# Mutating an antibody Fv against a surface-adhesin protein E-like domain

The target was a surface-adhesin protein E-like domain-containing protein from Xylophilus, and the binder was an antibody Fv. All structures and outcomes here are model predictions, and none was tested by experiment.

Target sequence: MSARILAFLLLFGSCGLAQAVEWFTLIGDKNDPAVDTAQLDSSTLVRKGDRLMLRFRVNLAQARKLDGGEVYQSYVSHITVDCASQSVFHDSQERFPEPFWQGESRTETFVQPKPMAFGGLSPDPKRRILNAACGPRSRH

Starting design: VH: QVQLQQSGAELSKPGASVKMSCKASGYTFTVFNIHWIKQRPGQGLEWIGYIDPYDGYAEYNQNFKDKATLTADKSSSTAYMELSSLTSEDSAVYYCAREQPALSYWGQGTTLTVSS VL: DIQLTQSPSSLAVSAGDNVTMSCKSSQSLYNEDQSLNLLAWYQQKPGQSPKLLIYWASNRDSGVPDRFTGSGSGTDFTLTISRVQVEDLAIYYCHQSYSGHTFGGGTKLEIK

A model of the two together, with the target as the first chain:
């Protein structure tokens, strides 16, 4: 039973005009910095069969620290969604030291796509990413 | 202020069903999952599952998928758990809890007694 | 399925002592993408609901006294209570949210 309202709205654009980017909120509240908020951008979506490549971004309520001491509080990832396997892979991540994607960023690119782990985000956005990207699939 | 108010104690007979509630306030109800946790007398905590109030998706501990049904009503900001085919093993305190960053907010618990 | 093993199952100490308890996971709880260990500690006093103490292995929840310290990474985690007080009488549970959700069996702390 398909009770989900899942829609990617491709932003209207033409040659010579910038497409308006609207980040679709999957979890959290874009107006509340006290909660983690995760969003998808379909404006750069590339579809190949059951795979979709798009951007995913997160604003964190609390700063996080990597093992090497790098601190970040927001990031933008390029991800691949595989609808056949129901998997989400991490192609690259641009990390920002401040919330709302501010400050000098650092980018890590993964030579082999890395399965994304979401357990530090609550709710886990994986299911909502898959629903948004993969179902209903009749729209393409 | 986040609060989870659970329904009152239940006394039930074996074979019956019971539905208990968890009313949320102090935040936007659809933003976070509501988890349910079982604790039998003198025993530890056992995760039952969660309900996503955004779209009604529920995930269950395998041990509870034939026992518990989790639902949510957006209009009343209330999560529900129904337990079916009750036995004495279902006598326990049942907690609801809201996530983020962990199970940060807990209800007061609902005591269920199943007696013959 | 991730299993959490807590030890000891119970212990009794004098007020003022330092206490250490362990939570061991059957697999790593370290989330590389988030740089977090997805383990939490809860305190349950007699007759009360559980209360979050520590999230992400080492972060104290708001209002939790500094004498509660979480540490560890991967599969091995520790809760330390310095200068234990009478009100610390409780059962302490660890909880993982890396894959599904699992609670440990608990460590009961008694004050002599």

Residues are numbered sequentially along each chain, not by an antibody numbering scheme.

The starting design sat mostly on target loops. Heavy-chain CDR-H2 met a target helix, where Asp52 formed salt bridges with Arg127 and Arg128, and Asp55 with Arg127. CDR-H1 lay against target Gly28, Val35 and Pro123, and CDR-H3 reached Asp36 and Ser122. Light-chain CDR-L1 spread across target Arg64, Leu66, Asp67, His90 and the loop from Lys114 to Gly119, while light-chain Tyr55 and Trp56 met Gln62 and Arg64.

## 1. Heavy-chain E99G and Q100K

In CDR-H3, heavy-chain Glu99 had hydrogen-bonded to target Ser122, while Gln100 had rested against that serine and hydrogen-bonded to Asp36. Replacing them with glycine and lysine was predicted to weaken binding.

The mutant could not be placed on the target with confidence. Lysine might seem a natural partner for Asp36, but glycine removed a side chain and may have loosened the loop. Neither mutation could be blamed alone.

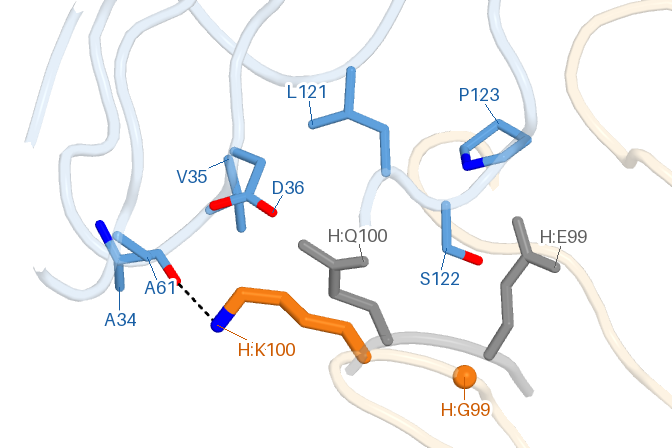
Heavy-chain E99G and Q100K near target Asp36 and Ser122, with old side chains in gray, new ones in orange and target residues in blue. Only one of the repeated predictions is pictured each time, with dashes for its possible hydrogen bonds; the text goes by what most predictions agree on, which may be fewer bonds.

## 2. Light-chain Y30D and Y55S

Light-chain Tyr30 in CDR-L1 had hydrogen-bonded to target Asp67, and the framework residue Tyr55 to Gln62. The double mutant came out behind the starting design in the prediction.

Neither new residue held a steady contact. Light-chain Asn59 picked up a hydrogen bond to Gln62, but Glu32 lost its salt bridge to target Lys114. Both replacements were probably too short, and aspartate may also have been repelled by Asp67.

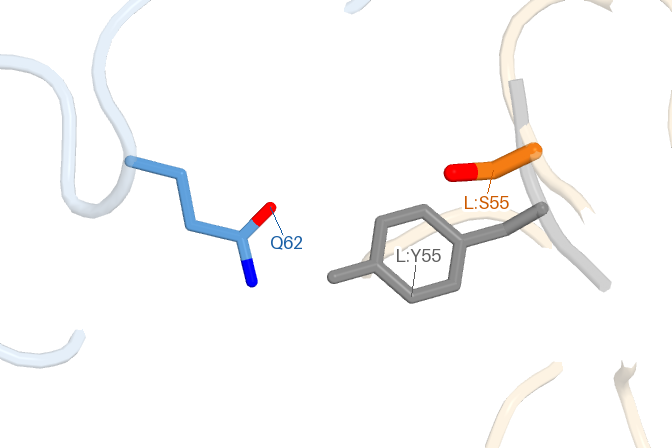
Light-chain Y55S beside target Gln62.

## 3. Heavy-chain V31Y and F32L

In CDR-H1, heavy-chain Val31 had lain against target Gly28, and Phe32 against Val35. Changing both was predicted to strengthen binding greatly, and this mutant became the best design so far.

Tyr31 hydrogen-bonded to target Asp29 and packed against both Asp29 and Val35, while Leu32 settled against Ser122. Heavy-chain Glu99 and Gln100 lost their hydrogen bonds to Ser122 and Asp36. The pair seemed to divide the surface well, with tyrosine taking over Val35 and leucine reaching a second loop, although this comparison could not apportion the gain.

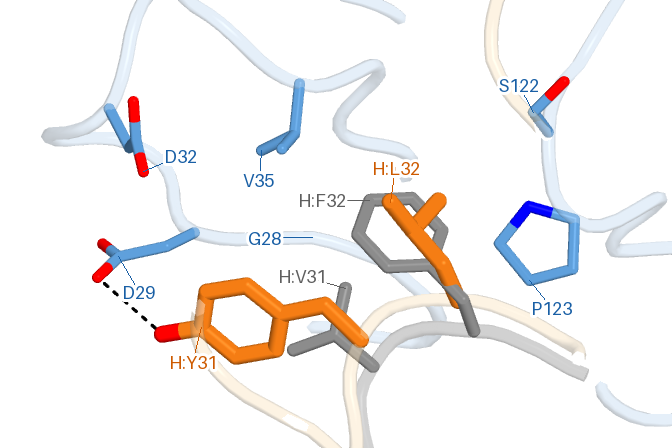
Heavy-chain V31Y and F32L with target Gly28, Asp29, Val35 and Ser122.

## 4. Light-chain Q34T

In the best design so far, light-chain Gln34 in CDR-L1 had hydrogen-bonded to the backbone of target Ala117, Gly119 and Gly120 and packed against Ala117 and Phe118. The threonine mutant was a better predicted binder and was carried forward.

Thr34 only grazed target Arg64, Lys65, Leu66, Tyr72 and Ala117, while light-chain Trp56 gained contact with Gly120. Losing hydrogen bonds does not readily explain an improvement. Perhaps the smaller side chain let neighboring residues sit more comfortably.

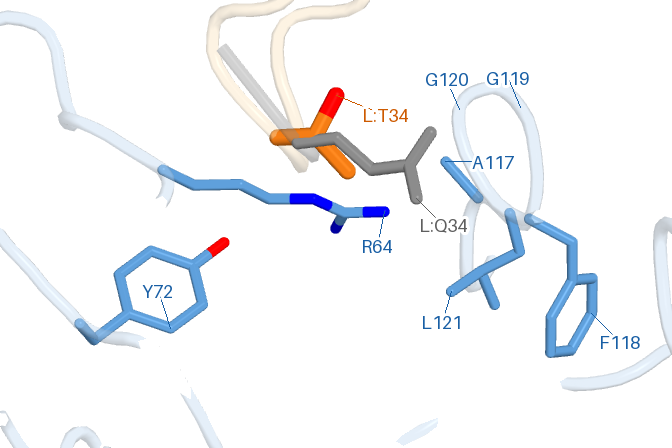
Light-chain Q34T among target Arg64, Tyr72 and the loop from Ala117 to Leu121.

## 5. Heavy-chain E99D

Heavy-chain Glu99 had packed against target Ser122. Shortening it by one methylene, with its charge intact, was expected to hurt binding badly, and glutamate stayed.

Asp99 kept that contact and even added a hydrogen bond to Ser122. However, heavy-chain Leu32 and Gln100 both came off the serine, and light-chain Trp56 left Gly120. The shorter side chain may have made its bond at the cost of the surrounding packing.

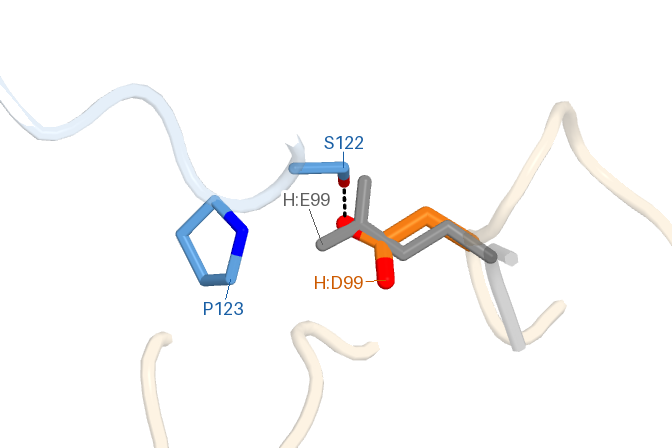
Heavy-chain E99D beside target Ser122 and Pro123.

## 6. Light-chain Y30F

The hydroxyl of light-chain Tyr30 had been hydrogen-bonded to target Asp67. Phenylalanine, the same ring without that group, was a far poorer predicted binder than the best design so far.

Phe30 made only faint contact with Asp67, and no other contact changed. This pointed to the hydrogen bond as the main value of the position. It also fitted the earlier mutant carrying Asp30, which likewise lacked a donor for the carboxylate.

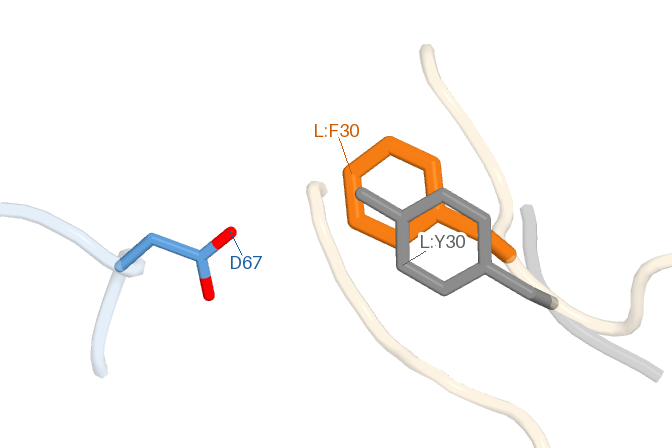
Light-chain Y30F beside target Asp67.

## 7. Light-chain L36Y

Light-chain Leu36 in CDR-L1 had rested against target Arg64. Tyrosine there was predicted to impair binding severely, so leucine was retained.

No reliable pose emerged, leaving no new contacts to examine. Aromatic rings often stack well on arginine, but this one may have been too bulky for the space.

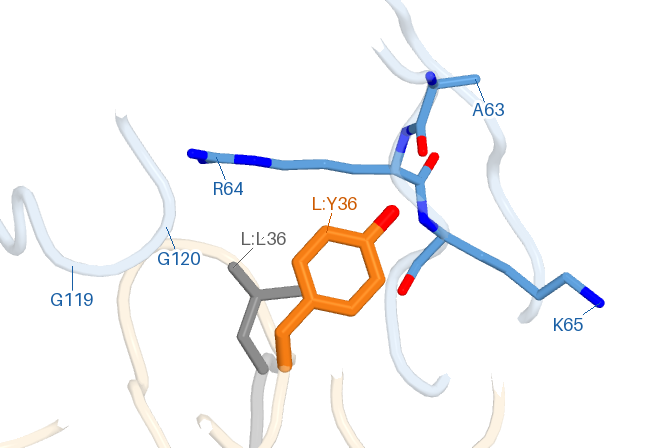
Light-chain L36Y, laid onto the earlier design's pose, near target Arg64, Gly119 and Gly120.

## 8. Heavy-chain Q100E

In the model used for this comparison, heavy-chain Gln100 had hydrogen-bonded to target Asp36 and packed against Ser122. The glutamate mutant came out far behind in the prediction and was dropped.

Glu100 still touched Ser122 but placed a negative charge close to Asp36. Heavy-chain Tyr31 lost target Val35, and light-chain Trp56 lost Gln62 and Arg64. Since the two side chains have nearly the same shape, the likely cause was exchanging a hydrogen-bond donor for a repelling charge.

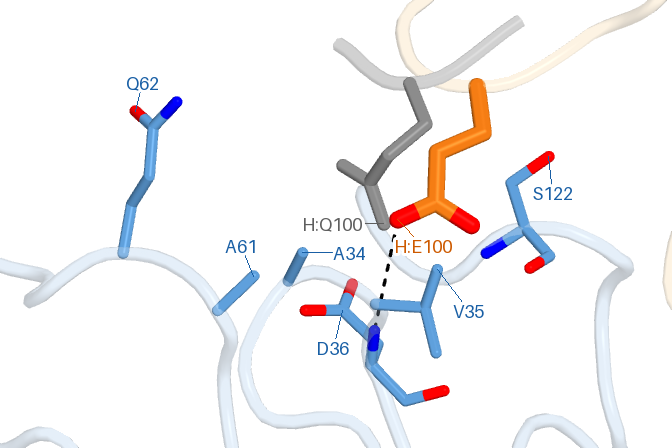
Heavy-chain Q100E near target Val35, Asp36 and Ser122.

## 9. Heavy-chain D55T and Y57F

Both CDR-H2 residues had engaged target Arg127, heavy-chain Asp55 through a salt bridge and Tyr57 through packing. Mutating them together was predicted to weaken binding sharply, and neither change was kept.

The model found no convincing arrangement of the complex. Loss of the negative charge facing the arginine was a plausible cause, but the missing tyrosine hydroxyl could also have mattered.

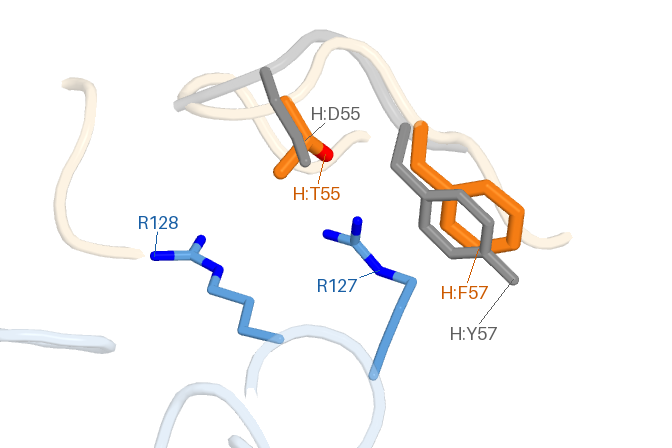
Heavy-chain D55T and Y57F, laid onto the earlier design's pose, beside target Arg127 and Arg128.

## 10. Light-chain N31K

Light-chain Asn31 in CDR-L1 had only brushed target Ala117. Lysine in its place was expected to hurt binding, and the best design so far stood.

Lys31 reached far enough to pack against Ala117 and Gly119, but light-chain Asp33 lost its hydrogen bond to target His90 and its salt bridge to Lys114. The added positive charge may have drawn Asp33 away from those partners or repelled Lys114.

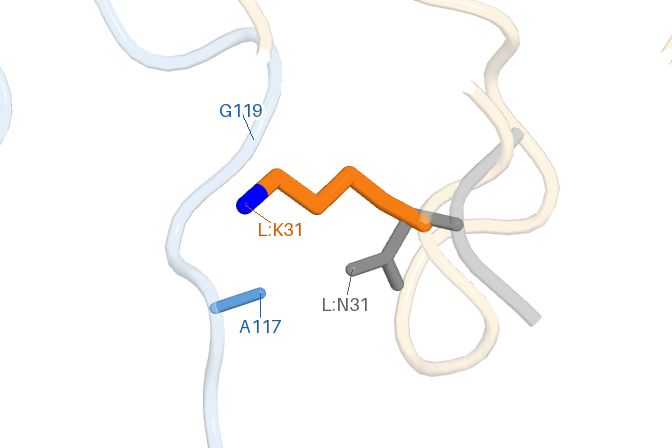
Light-chain N31K beside target Ala117 and Gly119.

## 11. Heavy-chain L32F

Heavy-chain Leu32 had packed against target Ser122. Restoring the original phenylalanine, with Tyr31 still present, was predicted to impair binding greatly, so leucine remained.

Phe32 returned to target Val35 and left Ser122. This isolated a real predicted contribution from Leu32 in this background, probably because it covered Ser122 while Tyr31 already served Val35. The separate value of Tyr31 remained unknown.

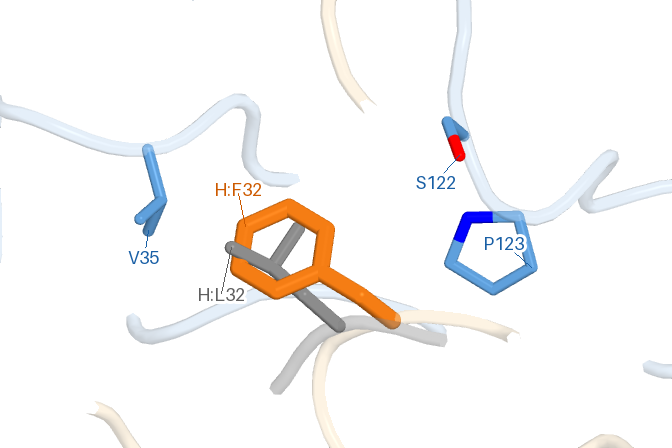
Heavy-chain L32F with target Val35, Ser122 and Pro123.

## 12. Light-chain D33T and T34M

Light-chain Asp33 had formed a salt bridge to target Lys114 and hydrogen bonds to His90 and the Ala117 backbone, whereas Thr34 had touched its surroundings only lightly. The double mutant was a much poorer predicted binder and was set aside.

Its position on the target was uncertain. Removing the well-connected carboxylate seemed the likelier cause, although methionine also put a long side chain back where shortening had helped.

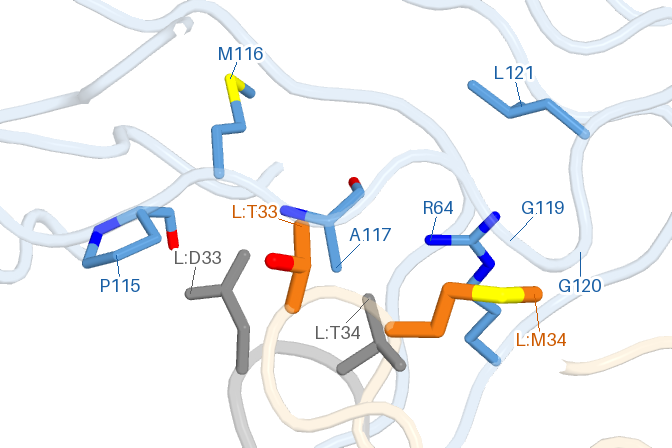
Light-chain D33T and T34M, laid onto the earlier design's pose, near target Arg64, Met116 and Ala117.

## 13. Light-chain N31Q

Light-chain Asn31, with its faint contact to target Ala117, was lengthened to glutamine. This was predicted to improve binding, and the mutant became the best design so far.

Gln31 packed against Ala117 and Gly119, as lysine had, but Asp33 kept its partners. The comparison suggested that extra reach was useful here when it came without a positive charge.

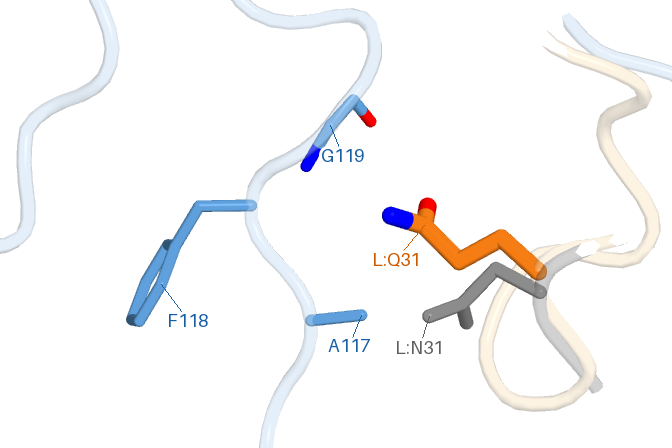
Light-chain N31Q beside target Ala117, Phe118 and Gly119.

## 14. Light-chain L36N

Light-chain Leu36 had still been packed against target Arg64. The asparagine mutant came out behind in the prediction and was not kept.

Asn36 hardly reached Arg64, and new packing of light-chain Thr34 on that arginine did not compensate. Together with the tyrosine result, this suggested a preference for a medium-sized nonpolar side chain.

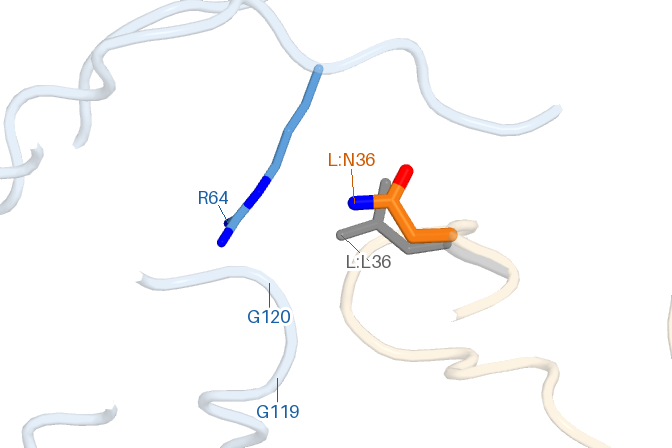
Light-chain L36N near target Arg64, Gly119 and Gly120.

## The resulting design

The best design overall was mutant 13, carrying heavy-chain V31Y and F32L and light-chain N31Q and Q34T. It was a far better predicted binder than the starting design, and its interface was modelled with confidence.

Final design: VH: QVQLQQSGAELSKPGASVKMSCKASGYTFTYLNIHWIKQRPGQGLEWIGYIDPYDGYAEYNQNFKDKATLTADKSSSTAYMELSSLTSEDSAVYYCAREQPALSYWGQGTTLTVSS VL: DIQLTQSPSSLAVSAGDNVTMSCKSSQSLYQEDTSLNLLAWYQQKPGQSPKLLIYWASNRDSGVPDRFTGSGSGTDFTLTISRVQVEDLAIYYCHQSYSGHTFGGGTKLEIK

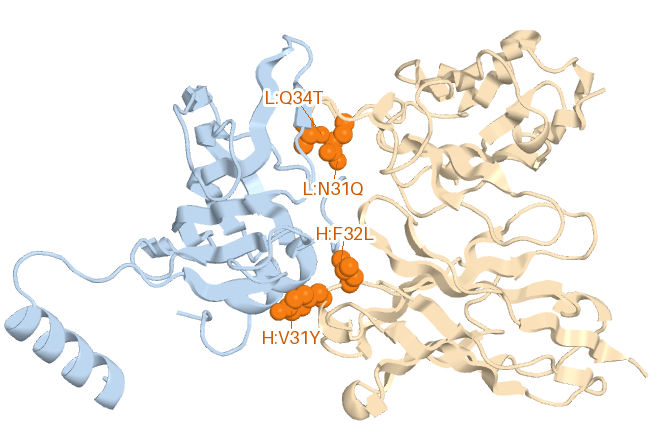
The whole final complex, with the target in pale blue, the binder in pale orange and side chains that differ from the start as orange spheres.

## What this target wants from a binder

On the heavy chain, the predictions favored Tyr31 with Leu32, a pair spanning target Asp29, Val35 and Ser122. They preferred glutamate to aspartate at position 99 and a neutral amide at position 100, near target Asp36. Acidic Asp52 and Asp55, with Tyr54 and Tyr57, held the target's Arg127 and Arg128 patch, though only positions 55 and 57 were probed, and only together.

On the light chain, they favored the Tyr30 hydroxyl for target Asp67, a long neutral Gln31 against Ala117 and Gly119, a small Thr34, and a nonpolar Leu36 on Arg64. Asp33 appeared to anchor Lys114 and His90, although it was never changed alone.

The predictions argued against a negative charge beside target Asp36, a positive charge at light-chain position 31, and a bulky or polar replacement for light-chain Leu36. They also disfavored gaining one contact at the expense of its neighbors, as happened with heavy-chain Asp99 and light-chain Lys31.